The starting design is a 113-residue nanobody, modelled with its three CDR loops against a largely helical face of a DUF433 domain-containing protein from Actinomycetota.

Target sequence: MPGGSEAKQQVAFRVRARTLAHLKRRVRETGRSQTDLAERYLEEGLRLDEHPLIVFRDGAAGRRPGLAGSRLDVWQAVETVRQNGSVEEAAAYLESPVEKVQAAMRYYVEYTDEIDDWISRAQALAEREQATWRRQQELVG

Starting nanobody: QVQLVESGGGLVQPGRSLRLSCAASGYTGSFFYMAWYRQAPGKQRELVASIIGDSFILYADSVKGRFTISRDNGKNTVYLQMNSLKPEDTAVYYCNVHPGNYWGQGTQVTVSS

A model of the two together, with the target as the first chain:
């Protein structure tokens, strides 16, 4: 069965008091539930072990993977490779070290649906903005 | 409707070769990501090889140097050349493509004396 949904499962473990205090501080700061934050941090921590050049960033469109030490998001690097045909050409276009573009591609292999969704959302937004601009030009004349 | 059809599986002796093909139909664009996965009985599905665009290729460690992924963009077809086959390569092999996250029904590869 290809890419089906996963049921949630319960897990329990003990943590040090200082770790729990830190988590509760983040709950207060973000307004998110403790369970949501714990799941997020666990998942992101596990991903970072395998993808050390990735960071996770908050933004208006949501939390997303980006490239450490750069303003580039993973989806932007991947889309640039698609448009330029190779990692080397994309790295030159982005003025980025090639190893950062490669890190984005390795992340994409493992989280392909997630990144494709980011690309789709970005394309849809760009198309709506272009259509709005054209409609305004037609009205102004 | 997009359909993926794998072919080229079979029963072979250890040390022999097989070439798998996966042809997509019903899709008018080009797939950026094409990959082969495999699943042995009682095991989780695992990535064998992926090709992204024309040139970014990754292999599982267990198949490096023995397997080669390639693609024909004019036909929306991805291939897996499998050389020096081992009994451990026995599995159902599936192709997967993006965009769309389409999967084939799989082709059986059995490596046995």
């Amino acid at each position: 069965m290809p890419g089906g949904s996963e049921a949630k499962q319960q897990v329990a473990f003990r943590v040090r008091a200082r770790t729990l205090a830190h988590l509760k501080r983040r709950v207060r700061e973000t307004g998110r539930s403790q369970t949501d934050l714990a799941e997020r941090y666990l998942e992101e921590g596990l991903r970072l072990d395998e993808h050390p050049l990735i960071v996770f960033r908050d933004g208006a469109a949501g939390r997303r993977p980006g490239l450490a030490g750069s303003r580039l998001d993973v989806w932007q690097a991947v889309e640039t490779v698609r448009q330029n045909g190779s990692v080397e050409e994309a790295a030159a276009y982005l003025e980025s070290p090639v190893e950062k573009v490669q890190a984005a591609m390795r992340y994409y292999v493992e989280y392909t649906d997630e990144i494709d969704d980011w690309i789709s959302r970005a394309q849809a937004l760009a198309e709506r903005e272009q259509a709005t601009w054209r409609r305004q030009q037609e009205l102004v004349g | 409707q997009v359909q993926l059809v794998e072919s080229g599986g079979g029963l072979v002796q250890p040390g022999r070769s097989l070439r798998l093909s996966c042809a997509a139909s019903g899709y008018t664009g080009s797939f950026f990501y094409m990959a082969w996965y495999r699943q042995a009985p009682g095991k989780q599905r695992e990535l064998v090889a992926s090709i992204i665009g024309d040139s970014f290729i990754l292999y599982a460690d267990s198949v490096k140097g023995r397997f080669t992924i390639s693609r024909d963009n004019g036909k929306n077809t991805v291939y897996l050349q499998m050389n020096s086959l081992k009994p451990e390569d026995t599995a159902v092999y599936y192709c997967n493509v993006h965009p769309g996250n389409y999967w084939g029904q799989g082709t059986q590869v059995t490596v046995s004396s």

Residues are numbered sequentially along each chain, not by an antibody scheme. CDR1 and CDR2 cover a mostly nonpolar patch around the target's Val81, Met105, Tyr108 and Val109, while CDR3 reaches its acidic Asp113 and Asp116. Every structure here, and every gain or loss in binding, is computed rather than measured.

The first candidate is Ser50→Phe + Ser55→Gln in CDR2. Ser50 grazes the target's Val109, and Ser55 its Gly85 and Ser86. Next to the starting design, this variant is predicted to bind far worse. It has no reliable pose, and either larger side chain may lack room.

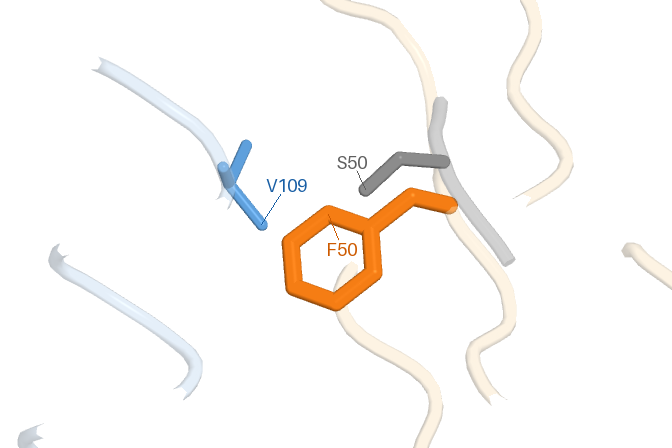
Ser50→Phe beside Val109, with the old side chain gray, the new one orange and target residues blue. Throughout, dashed lines are the polar contacts of just the one model drawn; a bond that most other predictions lack is treated as absent in the text.

Phe32→Gly + Tyr33→Thr alters CDR1, where Phe32 rests on the target's Val81, Arg82 and Tyr108, and Tyr33 on its Tyr108, Val109 and Thr112. With these mutations, the binder is expected to bind far less avidly. No convincing complex emerges, plausibly because losing both rings removes much of the packing surface.

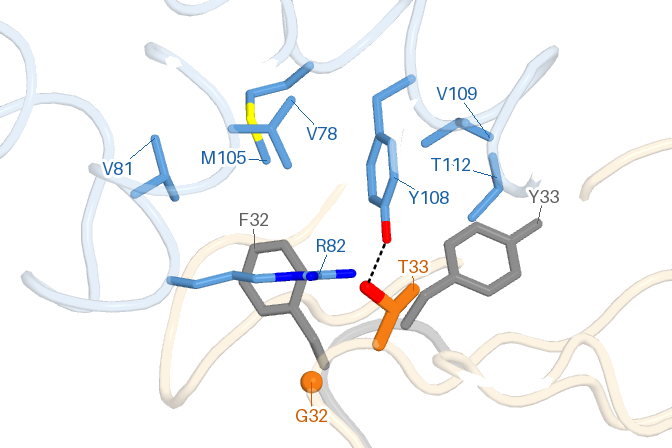
Phe32→Gly + Tyr33→Thr among target residues including Val81, Arg82, Tyr108 and Thr112.

Phe32→Met changes only the ring that meets the target's Val81, Arg82 and Tyr108. What follows for predicted binding is a large impairment, with no dependable pose. Methionine is also hydrophobic, so the site seems to need something more, probably a flat, rigid ring.

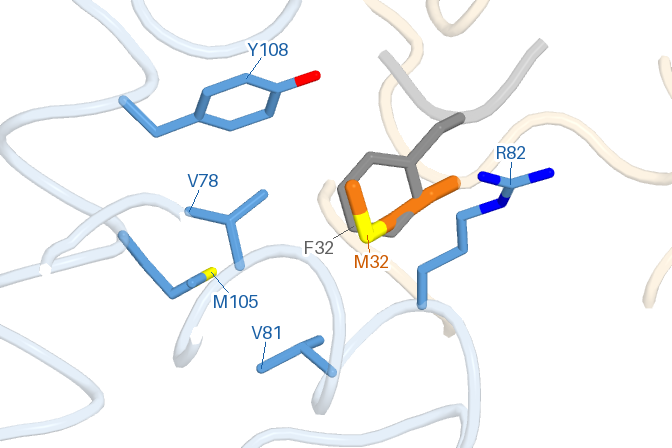
Phe32→Met near the target's Val81, Arg82 and Tyr108.

In Gly29→Ser + Leu58→Val, the glycine has no lasting target contact and the leucine lies against the target's Arg106 and Val109. Introducing the pair increases predicted affinity, and this candidate becomes the working design. Ser29 stays off the target, and Val58 keeps only Val109. The binder's Arg45 gains a hydrogen bond to the target's Pro2 backbone, while Tyr33 leaves Val109. Serine might steady CDR1, or valine fit more compactly, but their effects cannot be separated.

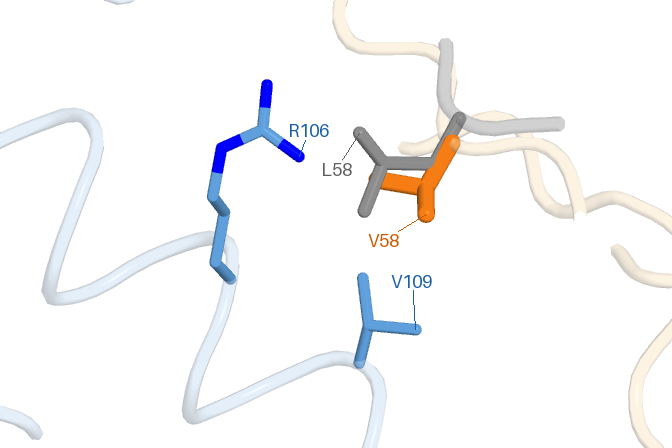
Leu58→Val beside the target's Arg106 and Val109.

Tyr33→Pro + Ile57→Glu replaces a tyrosine that packs against the target's Tyr108 and Thr112, and an isoleucine with no steady contact. The calculation suggests much poorer binding. The nanobody shifts: Pro33 meets Arg82 and Tyr108, Glu57 stays off the target, and Phe32 loses its packing. New contacts around the target's Gly85 apparently cannot compensate. Proline may distort the backbone that positions Phe32.

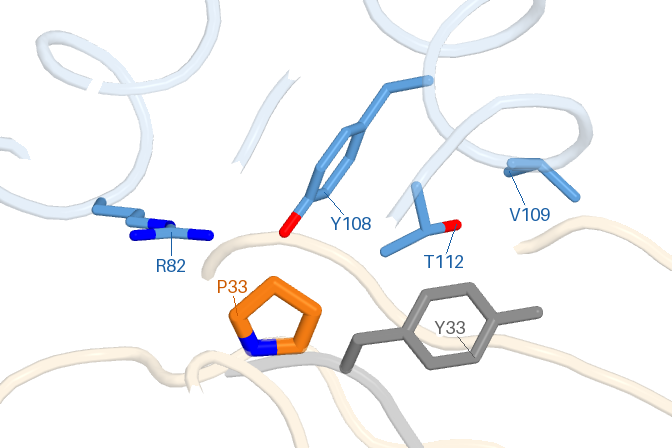
Tyr33→Pro with the target's Arg82, Tyr108, Val109 and Thr112.

Tyr33→Leu + His98→Arg replaces the same tyrosine and a CDR3 histidine that touches the target's Thr112 and Asp113 and hydrogen-bonds to its Asp116. Next to the working design, this variant is predicted to bind better, and both mutations are kept. Arg98 retains Thr112 and forms salt bridges with both aspartates, a natural match for its long, positive side chain. Leu33 holds only Tyr108, while Phe32 gains the target's Val78 and Ser50 settles on Val109. Hydrogen bonds from the binder's Arg45 and Asn101 disappear. The charge pairing is a likely contributor, though leucine may also help.

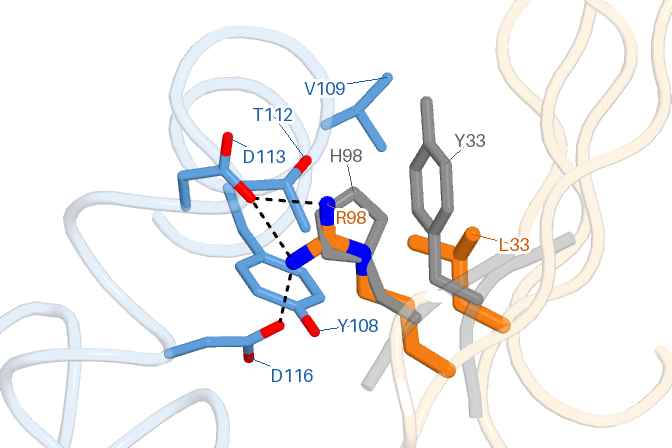
Tyr33→Leu + His98→Arg with the target's Tyr108, Thr112, Asp113 and Asp116.

Ser50→Asn enlarges the serine now resting on the target's Val109. With it, the binder is predicted to bind less avidly. Asn50 keeps that contact, but framework contacts with the target's Met1 and Pro2 are lost. A larger polar group may sit awkwardly against valine.

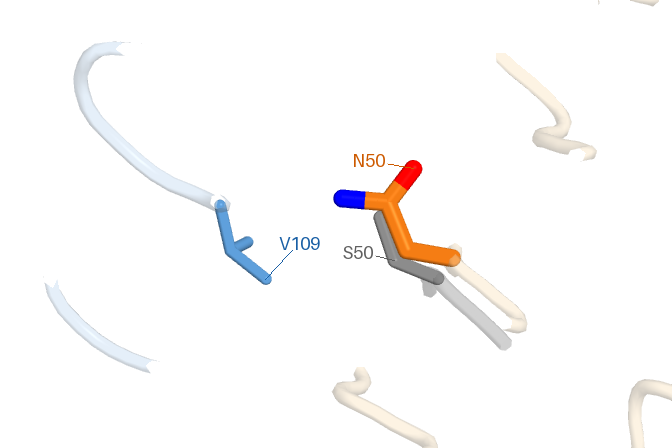
Ser50→Asn beside the target's Val109.

Phe56→Trp + Arg98→Trp changes the ring lying on the target's Val87, Gln102, Met105 and Arg106, along with the salt-bridging arginine. The predicted result is a severe impairment, with no trustworthy pose. Lost charge pairing, excess bulk or both could be responsible.

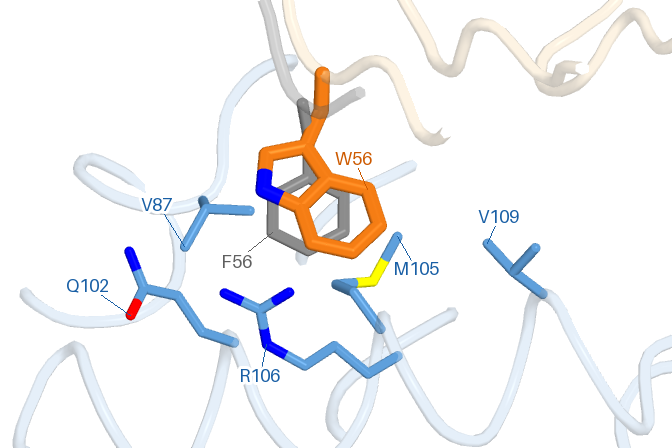
Phe56→Trp among the target's Val87, Gln102, Met105, Arg106 and Val109.

Phe32→Trp + Val58→Asn replaces the ring set among the target's Val78, Val81, Arg82 and Tyr108, and the valine on its Val109. Introducing them lowers predicted affinity. Trp32 trades Val78 for Met105, and Asn58 still touches Val109, but Ser50 leaves Val109 and Phe56 leaves the target's Gln102. The bigger ring may displace its neighbors, or the amide may suit a nonpolar partner poorly.

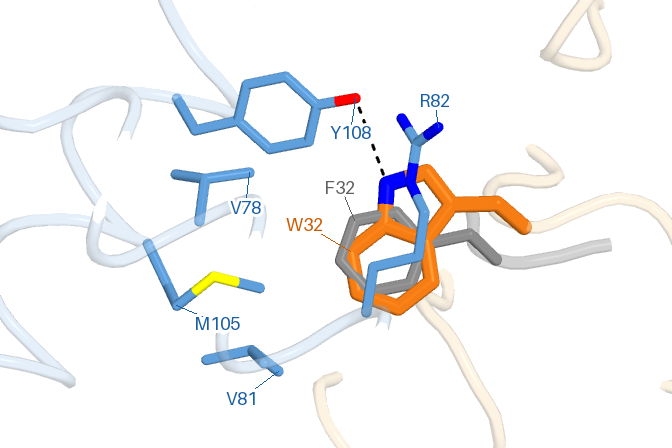
Phe32→Trp among the target's Val78, Val81, Arg82, Met105 and Tyr108.

Phe32→Gln + Ile52→Leu changes that ring again, plus a CDR2 isoleucine packed against the target's Met105 and Tyr108. Modelling suggests much poorer binding. Gln32 makes no lasting contact, and Leu52 only brushes Val81, Gly85, Val87 and Met105. The binder's Phe31 moves onto Val81 and Arg82, seemingly a poor substitute for the lost packing.

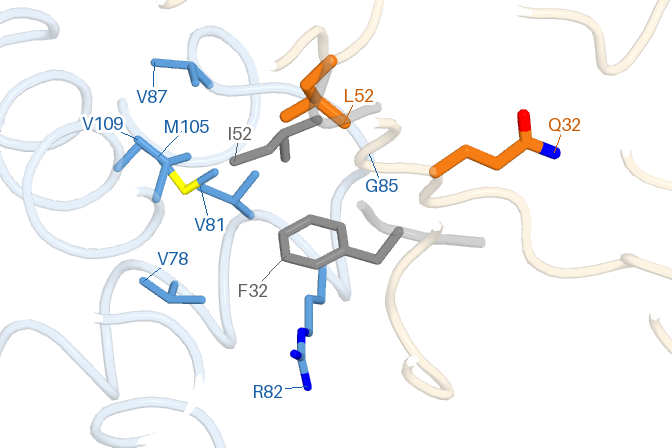
Phe32→Gln + Ile52→Leu near target residues including Val81, Arg82, Val87 and Met105.

Phe32→Tyr + Ile52→Met revisits those two residues, which both lean on the target's Tyr108. This variant is predicted to bind far worse than the working design. Met52 preserves the isoleucine's contacts, but Tyr32 loses Val78 and Val81, and framework contacts with the target's N-terminus go too. The hydroxyl may keep the ring from settling against the valines, though methionine could share the blame.

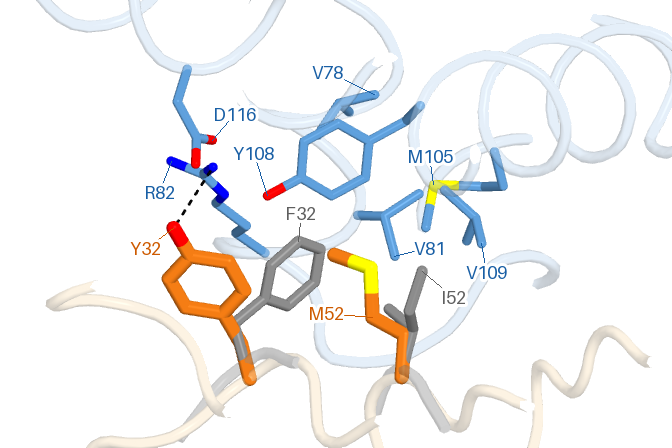
Phe32→Tyr + Ile52→Met near target residues including Val78, Val81, Met105 and Tyr108.

Met34→Val changes a CDR1 residue with no steady target contact. With it, the binder is expected to bind more avidly, and this becomes the working design. Val34 also stays off the target. The binder's Asp54 now rests on the target's Gly85 and forms a backbone-to-backbone hydrogen bond with it, despite nearing the like-charged Glu89, while Ser50 loosens from Val109. The benefit is presumably indirect, perhaps through how the loops are supported.

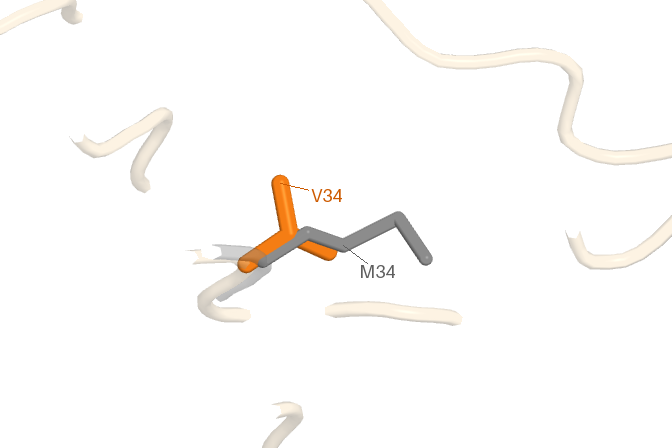
Met34→Val, with no target residue close enough to be drawn.

Arg98→Asn replaces the residue that touches the target's Thr112 and pairs with its Asp113 and Asp116. Predicted binding is greatly impaired. Asn98 only skims Thr112 and Asp116, and Asp54 loses its hold on Gly85. This lone mutation suggests that arginine's charge and reach matter.

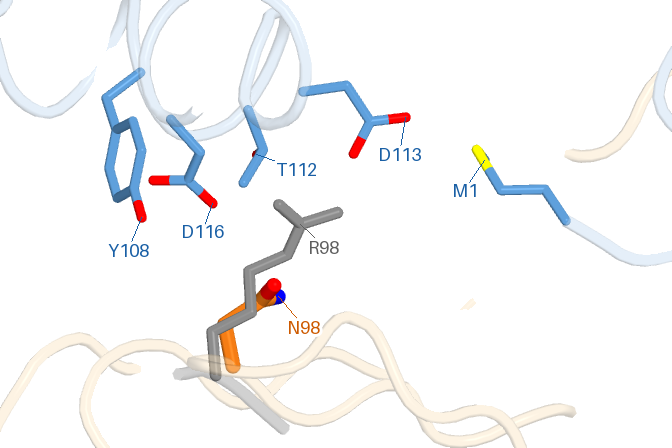
Arg98→Asn near target residues including Thr112, Asp113 and Asp116.

Phe32→Tyr + Ser50→Gly adds a hydroxyl to the ring among the target's Val78, Val81, Arg82 and Tyr108, and removes a side chain that grazes its Val109. Introducing them decreases predicted affinity. Tyr32 keeps only Arg82, Gly50 has no steady contact, and Ile52 moves from Tyr108 to Val109. Tyrosine again loses both valines, which hints at a poor fit, although glycine may contribute.

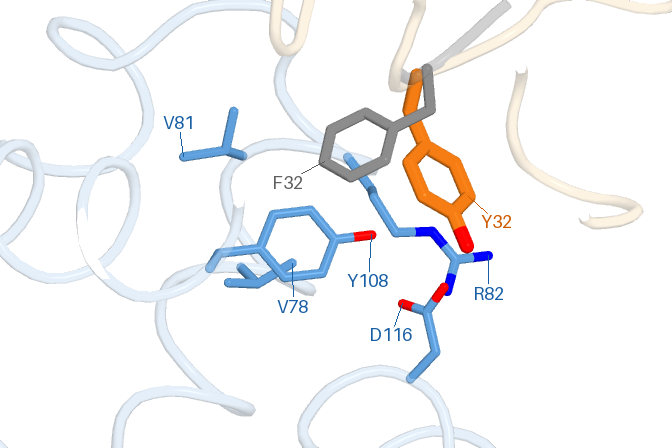
Phe32→Tyr with the target's Val78, Val81, Arg82, Tyr108 and Asp116.

Phe32→Glu + Leu33→Arg puts charges in place of the same ring and the neighboring leucine, both of which pack against the target's Tyr108. The calculation suggests far poorer binding and yields no credible pose. Burying charges on this mostly nonpolar patch is probably costly, even with the target's Arg82 nearby.

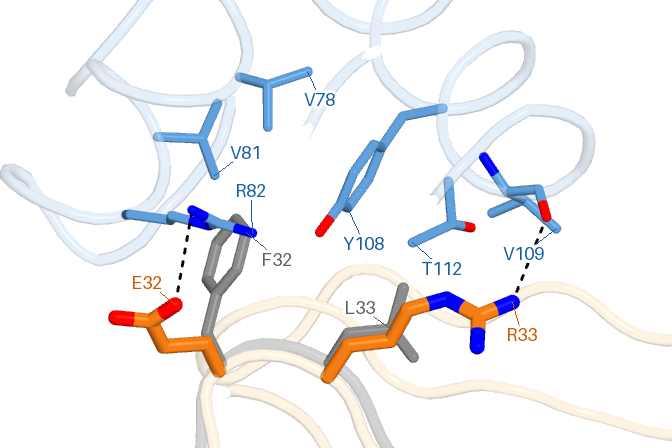
Phe32→Glu + Leu33→Arg among target residues including Val81, Arg82, Tyr108 and Val109.

The best design carries Gly29→Ser + Tyr33→Leu + Met34→Val + Leu58→Val + His98→Arg. It is predicted to bind far better than the start, with a confidently modelled interface.

Final nanobody: QVQLVESGGGLVQPGRSLRLSCAASGYTSSFFLVAWYRQAPGKQRELVASIIGDSFIVYADSVKGRFTISRDNGKNTVYLQMNSLKPEDTAVYYCNVRPGNYWGQGTQVTVSS

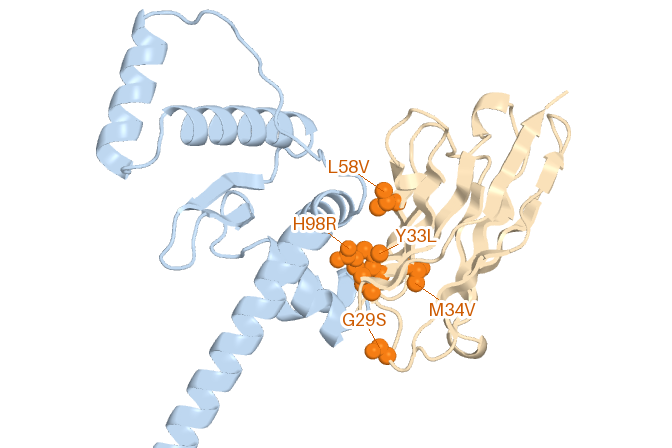
The final complex, with the target pale blue, the binder pale orange and side chains that differ from the start as orange spheres.

Against this target, the predictions favor nonpolar packing with a positive charge alongside. The clearest preferences are the binder's Phe32, set among the target's Val78, Val81, Arg82 and Tyr108, and its Arg98, paired with the target's Asp113 and Asp116. Every candidate that replaces Phe32 or Arg98 fares worse, and single mutations confirm the preference at both.

Around them, the favored design uses aliphatic side chains: Leu33 on the target's Tyr108, Ile52 on its Met105 and Tyr108, and Leu47 and Val58 on its Val109. The binder's Phe56 covers the target's Val87, Gln102, Met105 and Arg106. Positions 33, 52, 56 and 58 change only alongside others, so their exact needs are less certain. Serine is preferred to asparagine at binder position 50, and valine to methionine at 34, a change that accompanies the backbone hydrogen bond from Asp54 to the target's Gly85. The predictions argue against polar, charged or flexible replacements for Phe32, proline or arginine at 33, extra bulk at 50, and giving up the long, positive side chain at 98.